Designing a minibinder against a Polyporales BTB domain-containing protein

The target is a BTB domain-containing protein from the fungal order Polyporales, and the sequence used here may cover just one domain of it. The binding site consists of two helical stretches and the loop between them.

Target sequence: MQAKVPETVKAEDLVHKRHSRFYFADGNTIFLVDGVLYNIHRYFLQRDSPVFRDLFSLPERGCGEGSTDQSPVCLEGTRSIDMERFLSILYPPRIGHYDLQTTEEWTSVLELAYKWQFDSVCELAADKLSHVASLVDQVILGRRYGLEKMLLDARVRLCEREAPISLDEGRRLGLDECIVIGEVRQKARANLFATAAMKFDEWDIRMLQKAFQALDS

Starting binder: MVSEEAYEQIDRALFKMAKAIEQEGADAEDYNDFLKSLARIARKYGLSPEEQLEVLREIAEEEGDPNMEEVLEWLEEQNFPDMDLEEYLR

Structure prediction before any mutation:
């Protein structure tokens, strides 16, 4: 029989579950995320996140906050599943390997990395998304999170692609993006000197960037 | 009075030639291909050599690229626009 905790239990009597994987015995900072306790090492956070460096430098935060399960650092507005996915990047199950596979999982990582200004994790997530996300998702995410390389590469690939933008893709991209993509596709294919394969050269890429300049400013 | 399409083809040709200079200092084949490109553009769009030269100068001035200026200097040495550009249509 498992223990039952009624909803009417007093706040001081509430016992939050420790995460089964990300509660390290040698951890030095306890976080509460979506009702789940995490005990992790602030080294990674201080090294790579200006947001967490600022958080840990505050006098109020330095007064033992995060030292016990009863005084955790509360991270508002973050789901436990998103925290778990993010921590799996800092604490991979095998060195050099990540167990995240889907666009949803990597987007989850990207969102937290962006929120916490983890640039190195943003770069990793962008690289992974460039291989698993649809080109439309790459444009949307690239614009939303300022991922210039991914955005450019996705736009180039949409323009190189033989198949035109579909109706569903257009609804997701928006009118302005679709019009500029159409213009770029037309100009690239009007190349008097083209060979058989449509592959953007440096001129095509420069023309694409100029065409998007007004939209992106 | 050069159309946008013709302008873009001239821009492509000049850009490609300038890049060849930047990367390796361009060889005779690169320059020959450039003249072939100008000849094909002239045929396709009904351009005089003078019209093409005006566009080339405009592009080079706008871009401020010394490699494009080098292409223009080379063209002058070849007696462009007075050279027989039709010789390059094959």
């Amino acid at each position: 029989m498992q223990a039952k905790v009624p909803e009417t239990v007093k706040a001081e009597d509430l016992v939050h579950k420790r995460h089964s994987r990300f509660y390290f015995a040698d951890g030095n900072t306890i976080f509460l995320v979506d009702g789940v306790l995490y005990n992790i090492h602030r080294y990674f956070l201080q090294r790579d996140s200006p947001v967490f460096r600022d958080l840990f430098s505050l006098p109020e935060r330095g007064c033992g906050e995060g030292s016990t399960d009863q005084s955790p650092v509360c991270l508002e507005g973050t789901r436990s599943i998103d925290m778990e996915r993010f921590l799996s990047i800092l604490y991979p199950p095998r060195i050099g390997h990540y167990d995240l596979q889907t666009t949803e999982e990597w987007t989850s990582v990207l969102e937290l990395a962006y929120k916490w200004q983890f640039d190195s994790v943003c770069e990793l997530a962008a690289d992974k998304l460039s291989h698993v996300a649809s080109l439309v998702d790459q444009v949307i995410l690239g614009r939303r999170y300022g991922l210039e390389k991914m955005l450019l590469d996705a736009r180039v690939r949409l323009c190189e692609r033989e198949a035109p933008i579909s109706l569903d893709e257009g609804r997701r991209l928006g009118l302005d993006e679709c019009i500029v993509i159409g213009e770029v596709r037309q100009k690239a294919r009007a190349n008097l000197f083209a060979t058989a394969a449509m592959k953007f050269d440096e001129w095509d890429i420069r023309m694409l960037q100029k065409a998007f300049q007004a939209l992106d400013s | 009075m050069v159309s946008e399409e013709a302008y873009e083809q001239i821009d492509r040709a000049l850009f490609k030639m300038a890049k060849a200079i930047e990367q390796e200092g361009a060889d005779a084949e690169d320059y020959n291909d450039f003249l072939k490109s100008l000849a094909r553009i002239a045929r396709k769009y009904g351009l005089s050599p003078e019209e093409q030269l005006e566009v080339l100068r405009e592009i080079a001035e706008e871009e401020g690229d010394p490699n494009m200026e080098e292409v223009l200097e080379w063209l002058e040495e070849q007696n462009f626009p007075d050279m027989d550009l039709e010789e390059y249509l094959r």

The binder has 90 residues, so any higher residue number belongs to the target. The target's loop presents the hydrophobic L192 and F193, while its helices supply W203, the basic K187, R206 and K210, and the acidic E202 and D204.

The binder's first helix lies across W203, its second meets the loop, and its third reaches R206 and K210 through E63. All structures and binding outcomes here are computational estimates, and none has been measured. Each round makes one or more changes to the working design, meaning the best one so far.

1. The D11I variant is predicted to lose a great deal of affinity for the target. In the binder's first helix, D11 rests against W203, hydrogen bonds to it and forms a salt bridge with R206. Isoleucine can make neither polar interaction, and the variant has no reliable docked structure. A greasy side chain may look suitable beside tryptophan, but this spot seems to need a hydrogen bond acceptor. D11 stays.

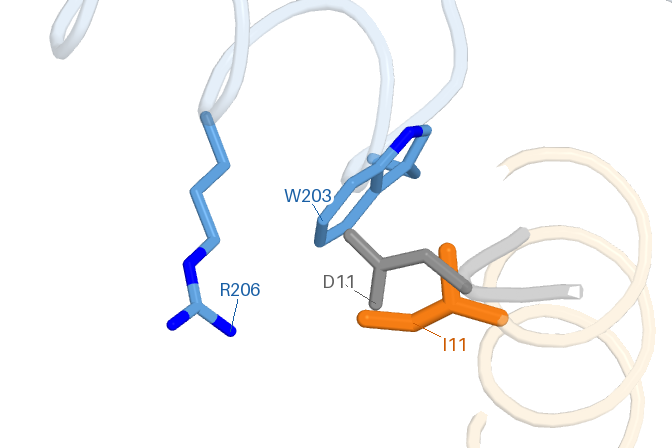
D11I near the target's W203 and R206, with the old side chain in gray, the new one in orange and target residues in blue. Throughout, dashed lines are the polar contacts of just the one model drawn; only those that persist from model to model count as bonds in the text.

2. Think of E8T as a neutral change for predicted binding. E8, also in the first helix, lies against K187 and W203 and pairs with the lysine's charge. Threonine gives up K187 but still touches W203, which suggests that the salt bridge is dispensable when a suitable side chain covers the ring. With nothing gained, the working design keeps E8.

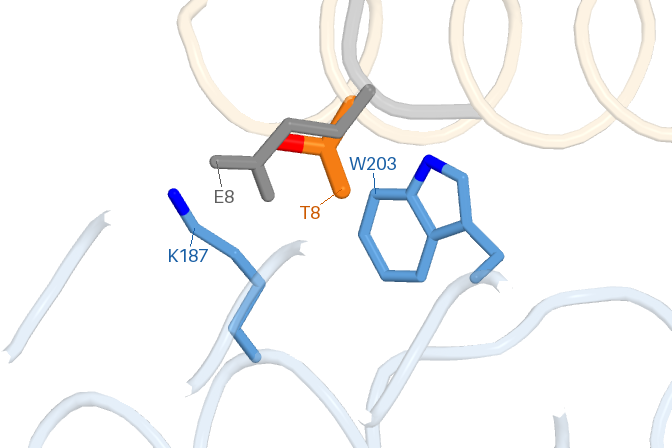
E8T beside the target's K187 and W203.

3. Relative to the working design, E4S+R12D+K19R+K44E is predicted to bind far worse. No dependable complex emerges, so only the old contacts can guide us. E4 pairs with K187, K19 leans on E202, and K44 grazes L192. R12 hydrogen bonds to the K187 backbone, lies against N191 and W203, and forms a salt bridge with D204. Putting a short acid near D204 makes R12D the natural suspect, though the four changes cannot be separated. All are dropped.

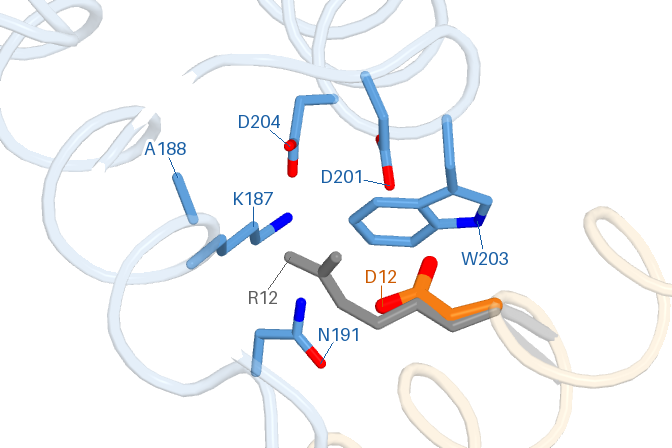
R12D, with the variant overlaid on the earlier design's pose, among target residues K187, A188, N191, D201, W203 and D204.

4. The K44H variant is expected to gain affinity for the target. In the second helix, lysine only brushes L192, whereas histidine settles against it. A compact, mostly uncharged ring plausibly suits leucine better than a flexible, charged chain does. Elsewhere, Q9 picks up contact with N191 but loses its hydrogen bond to the A190 backbone, and D11 loses its salt bridge with R206. That bridge therefore looks like the less important part of D11's job. K44H joins the working design.

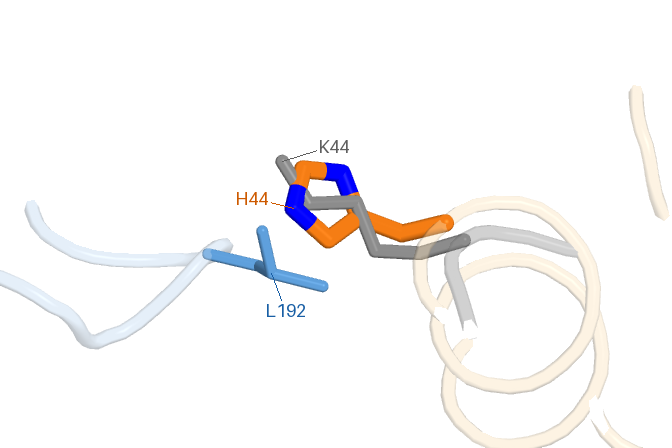
K44H next to the target's L192.

5. Think of Y45Q as a large downgrade to predicted binding. Y45, in the second helix, makes only glancing contact with L192, and glutamine has no lasting contact with the target. The effect spreads to Q9, which loses both N191 and its hydrogen bond to the L192 backbone. My inference is that the tyrosine's hydrophobic bulk helps hold this part of the binder in shape against the loop. Y45 is retained.

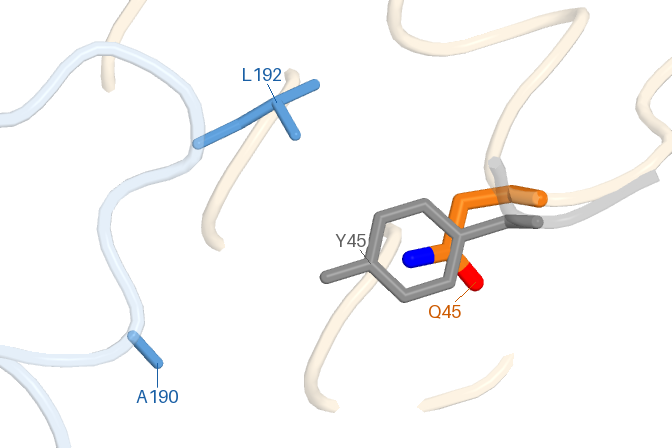
Y45Q with the target's A190 and L192.

6. Relative to the working design, E8S is predicted to bind worse. Like threonine in round 2, serine keeps W203 and loses K187, and this time Q9 also regains its hydrogen bond to the A190 backbone. The contacts alone don't explain the different outcomes. Threonine's extra methyl may cover the ring well enough to offset the missing charge, although the two were tried on slightly different designs. E8 remains.

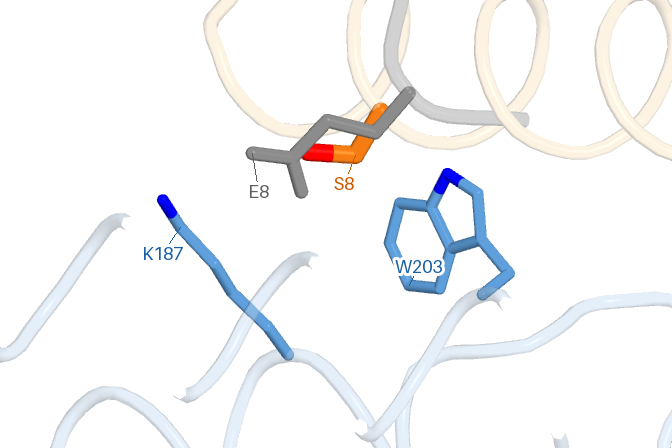
E8S alongside the target's K187 and W203.

7. The Q9E variant is predicted to lose much of its affinity for the target. In the first helix, glutamate keeps glutamine's contacts with N191 and L192, including the backbone hydrogen bond, and D11 even recovers its bridge to R206. Nothing in that accounts for the drop. One possibility is that a charge is costly to bury against this loop, where a neutral amide can both donate and accept hydrogen bonds. The change is discarded.

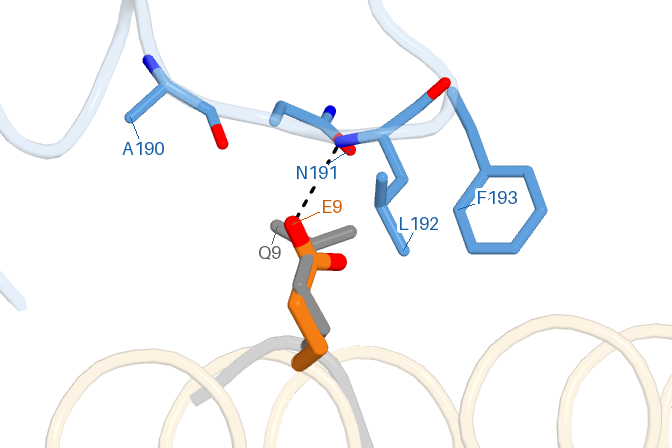
Q9E facing target residues A190, N191, L192 and F193.

8. Think of E4Y+E8K+I41V+E63R as a major downgrade to modelled binding. The variant has no trustworthy placement on the target. Beforehand, E4 and E8 pair with K187, E63 pairs with R206, and I41 sits against F193. The changes remove those acids, put positive charges where two of them were, and trim the isoleucine. Repulsion from the target's basic residues is a reasonable guess, but no single change can be blamed. None is kept.

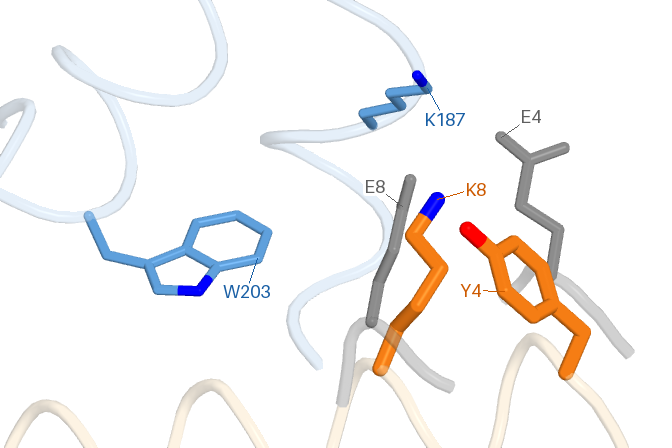
E8K and E4Y near the target's K187 and W203.

9. Relative to the working design, Y45R is expected to bind much worse. The tyrosine's light touch on L192 gives way to a variant with no credible docked structure. Arginine offers size but brings a charge, and taken with Y45Q this suggests that polar replacements suit the position poorly. The tyrosine stays.

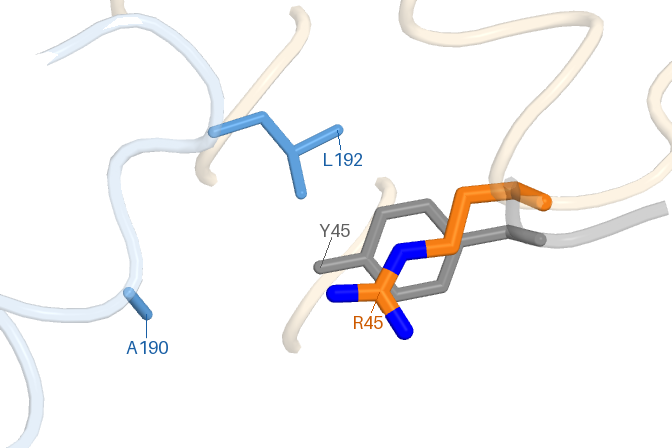
Y45R beside the target's A190 and L192.

10. The I41G variant is expected to lose affinity sharply. I41 gives F193 a hydrophobic surface on the second helix, while glycine loses F193 and only skims L192. As with Y45Q, Q9 also lets go of N191 and the L192 backbone. Glycine likely leaves a hollow and may weaken the helix too, loosening the fit around the loop. The working design keeps I41.

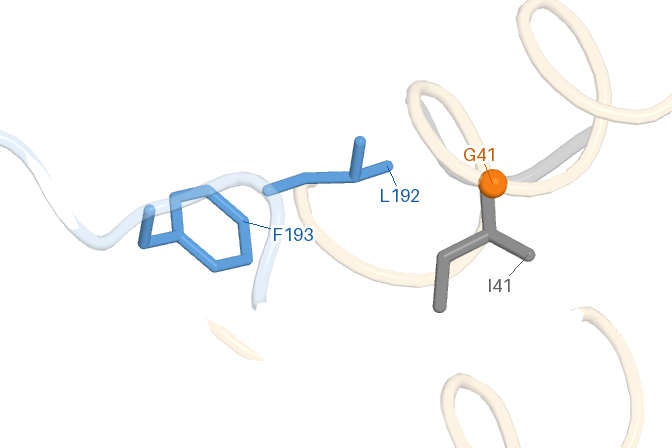
I41G with the target's L192 and F193.

11. Think of E8D+Q9N+R40K+E87A as an upgrade to predicted binding. The shorter D8 no longer lies against K187 but keeps the salt bridge and the W203 contact. N9 stays on L192, gives up N191, and hydrogen bonds to the backbone of both A190 and L192. K40 rests on F193 as arginine did, and position 87, in the fifth helix, has no persistent target contact either way. The binder's E5 also comes to rest on A190. Shorter side chains at 8 and 9 may let the first helix sit closer, but the credit belongs to the set. All four changes are carried forward.

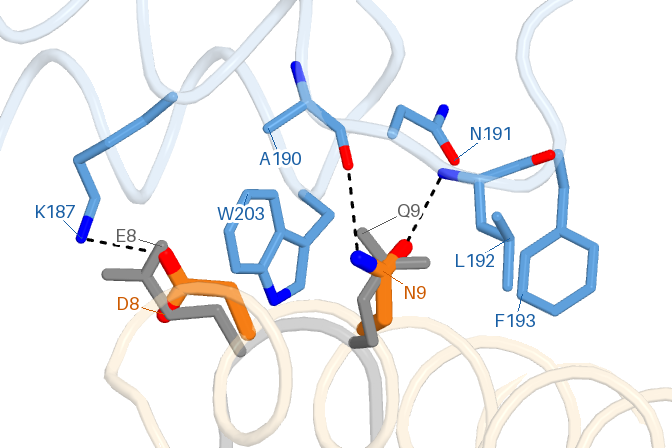
Q9N and E8D among target residues K187, A190, N191, L192, F193 and W203.

12. Relative to the working design, Y45L is predicted to bind about the same. By now Y45 sits properly against L192, and leucine does likewise, while N9 and R12 gain contact with F193 to no clear benefit. Set beside the glutamine and arginine results, this suggests that hydrophobic bulk matters here more than the ring or its hydroxyl. The working design holds on to Y45.

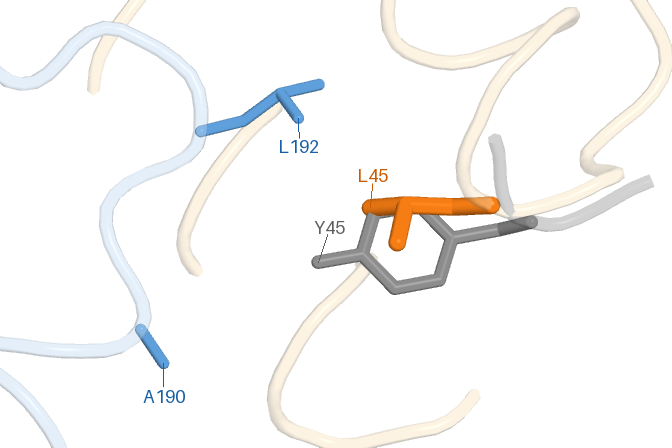
Y45L next to the target's A190 and L192.

13. The R12P+K19R+S37T+H44F variant is predicted to lose affinity heavily. It gives no convincing complex. In the working design, K19 forms a salt bridge with E202, S37 touches F193, H44 covers L192, and R12 holds K187, N191, W203 and D204. Proline cannot replace arginine's interactions and tends to break helices, so it is the likeliest cause. Still, K19R appears both here and in round 3, and neither position is tested alone. The whole set is dropped.

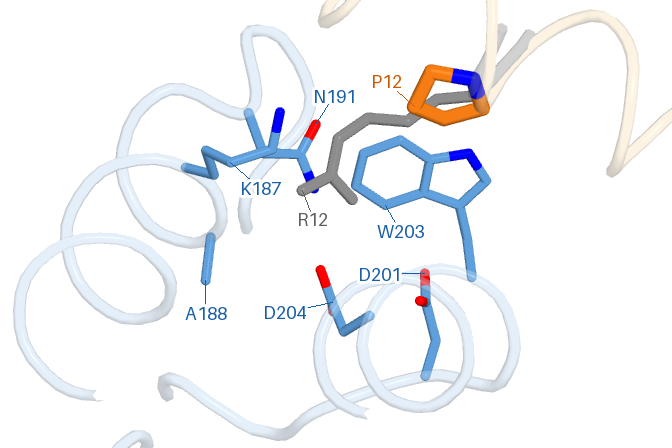
R12P, with the variant overlaid on the earlier design's pose, among target residues K187, A188, N191, D201, W203 and D204.

14. Think of E4D as making no real difference to expected binding. Near the start of the first helix, E4 reaches K187 for a salt bridge, while the shorter aspartate makes no stable target contact. That bridge appears to add little, perhaps because D8 already pairs with the same lysine. E4 is left in place.

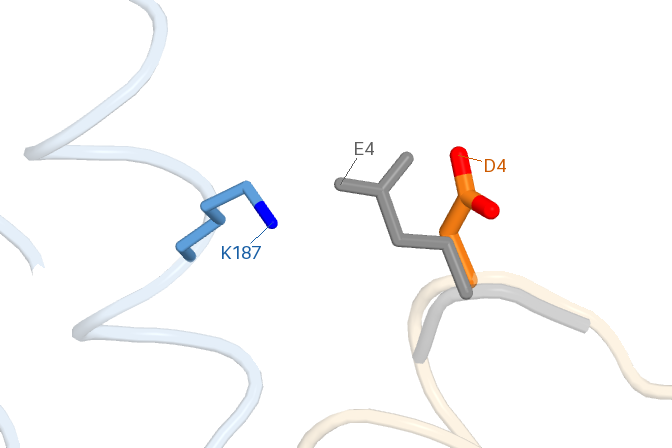
E4D near the target's K187.

15. Relative to the working design, N9E is expected to bind worse. Glutamate touches N191 and L192 and keeps the hydrogen bond to the L192 backbone, but loses the one to A190, and E5 comes away from A190 as well. Since glutamate also falls short of glutamine in round 7, the preference seems to be for a neutral amide. N9 stays.

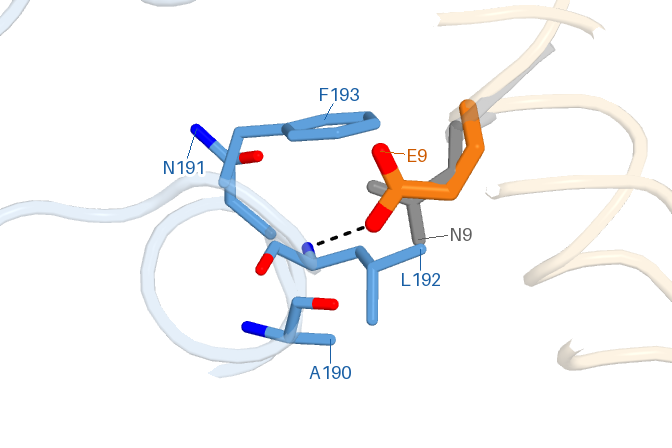
N9E facing target residues A190, N191, L192 and F193.

The best design overall comes from round 11 and carries E8D+Q9N+R40K+K44H+E87A. It is predicted to bind far better than the starting design, and its modelled interface is a confident one.

Final sequence: MVSEEAYDNIDRALFKMAKAIEQEGADAEDYNDFLKSLAKIARHYGLSPEEQLEVLREIAEEEGDPNMEEVLEWLEEQNFPDMDLEAYLR

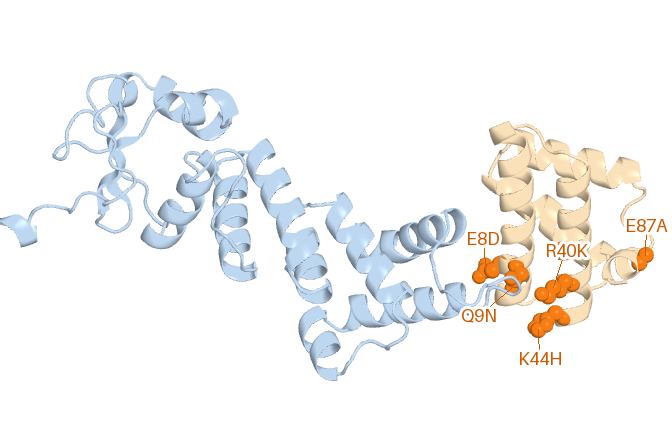
The whole final complex, with the target in pale blue, the binder in pale orange and the side chains that differ from the start as orange spheres.

So what does this target want? On the binder's first helix, the predictions favor a neutral amide at 9 to hydrogen bond with the A190 and L192 backbone, aspartate at 11 for W203, and a side chain at 8 that covers W203, with an acid there also reaching K187. R12 links K187, N191, W203 and D204, and F15 lies over E202, W203 and R206. Both look central, and the salt bridges from K19 to E202 and from E63 to R206 and K210 look useful, but that rests mainly on their contacts.

On the second helix, the predictions favor a close, largely hydrophobic fit around the loop: isoleucine at 41 against F193, supported by S37 and K40, with histidine at 44 and tyrosine or leucine at 45 against L192. They argue against serine at 8, glutamate at 9, isoleucine at 11, glycine at 41, and glutamine or arginine at 45. More tentatively, they also discourage replacing R12 or placing positive charges opposite K187 and R206.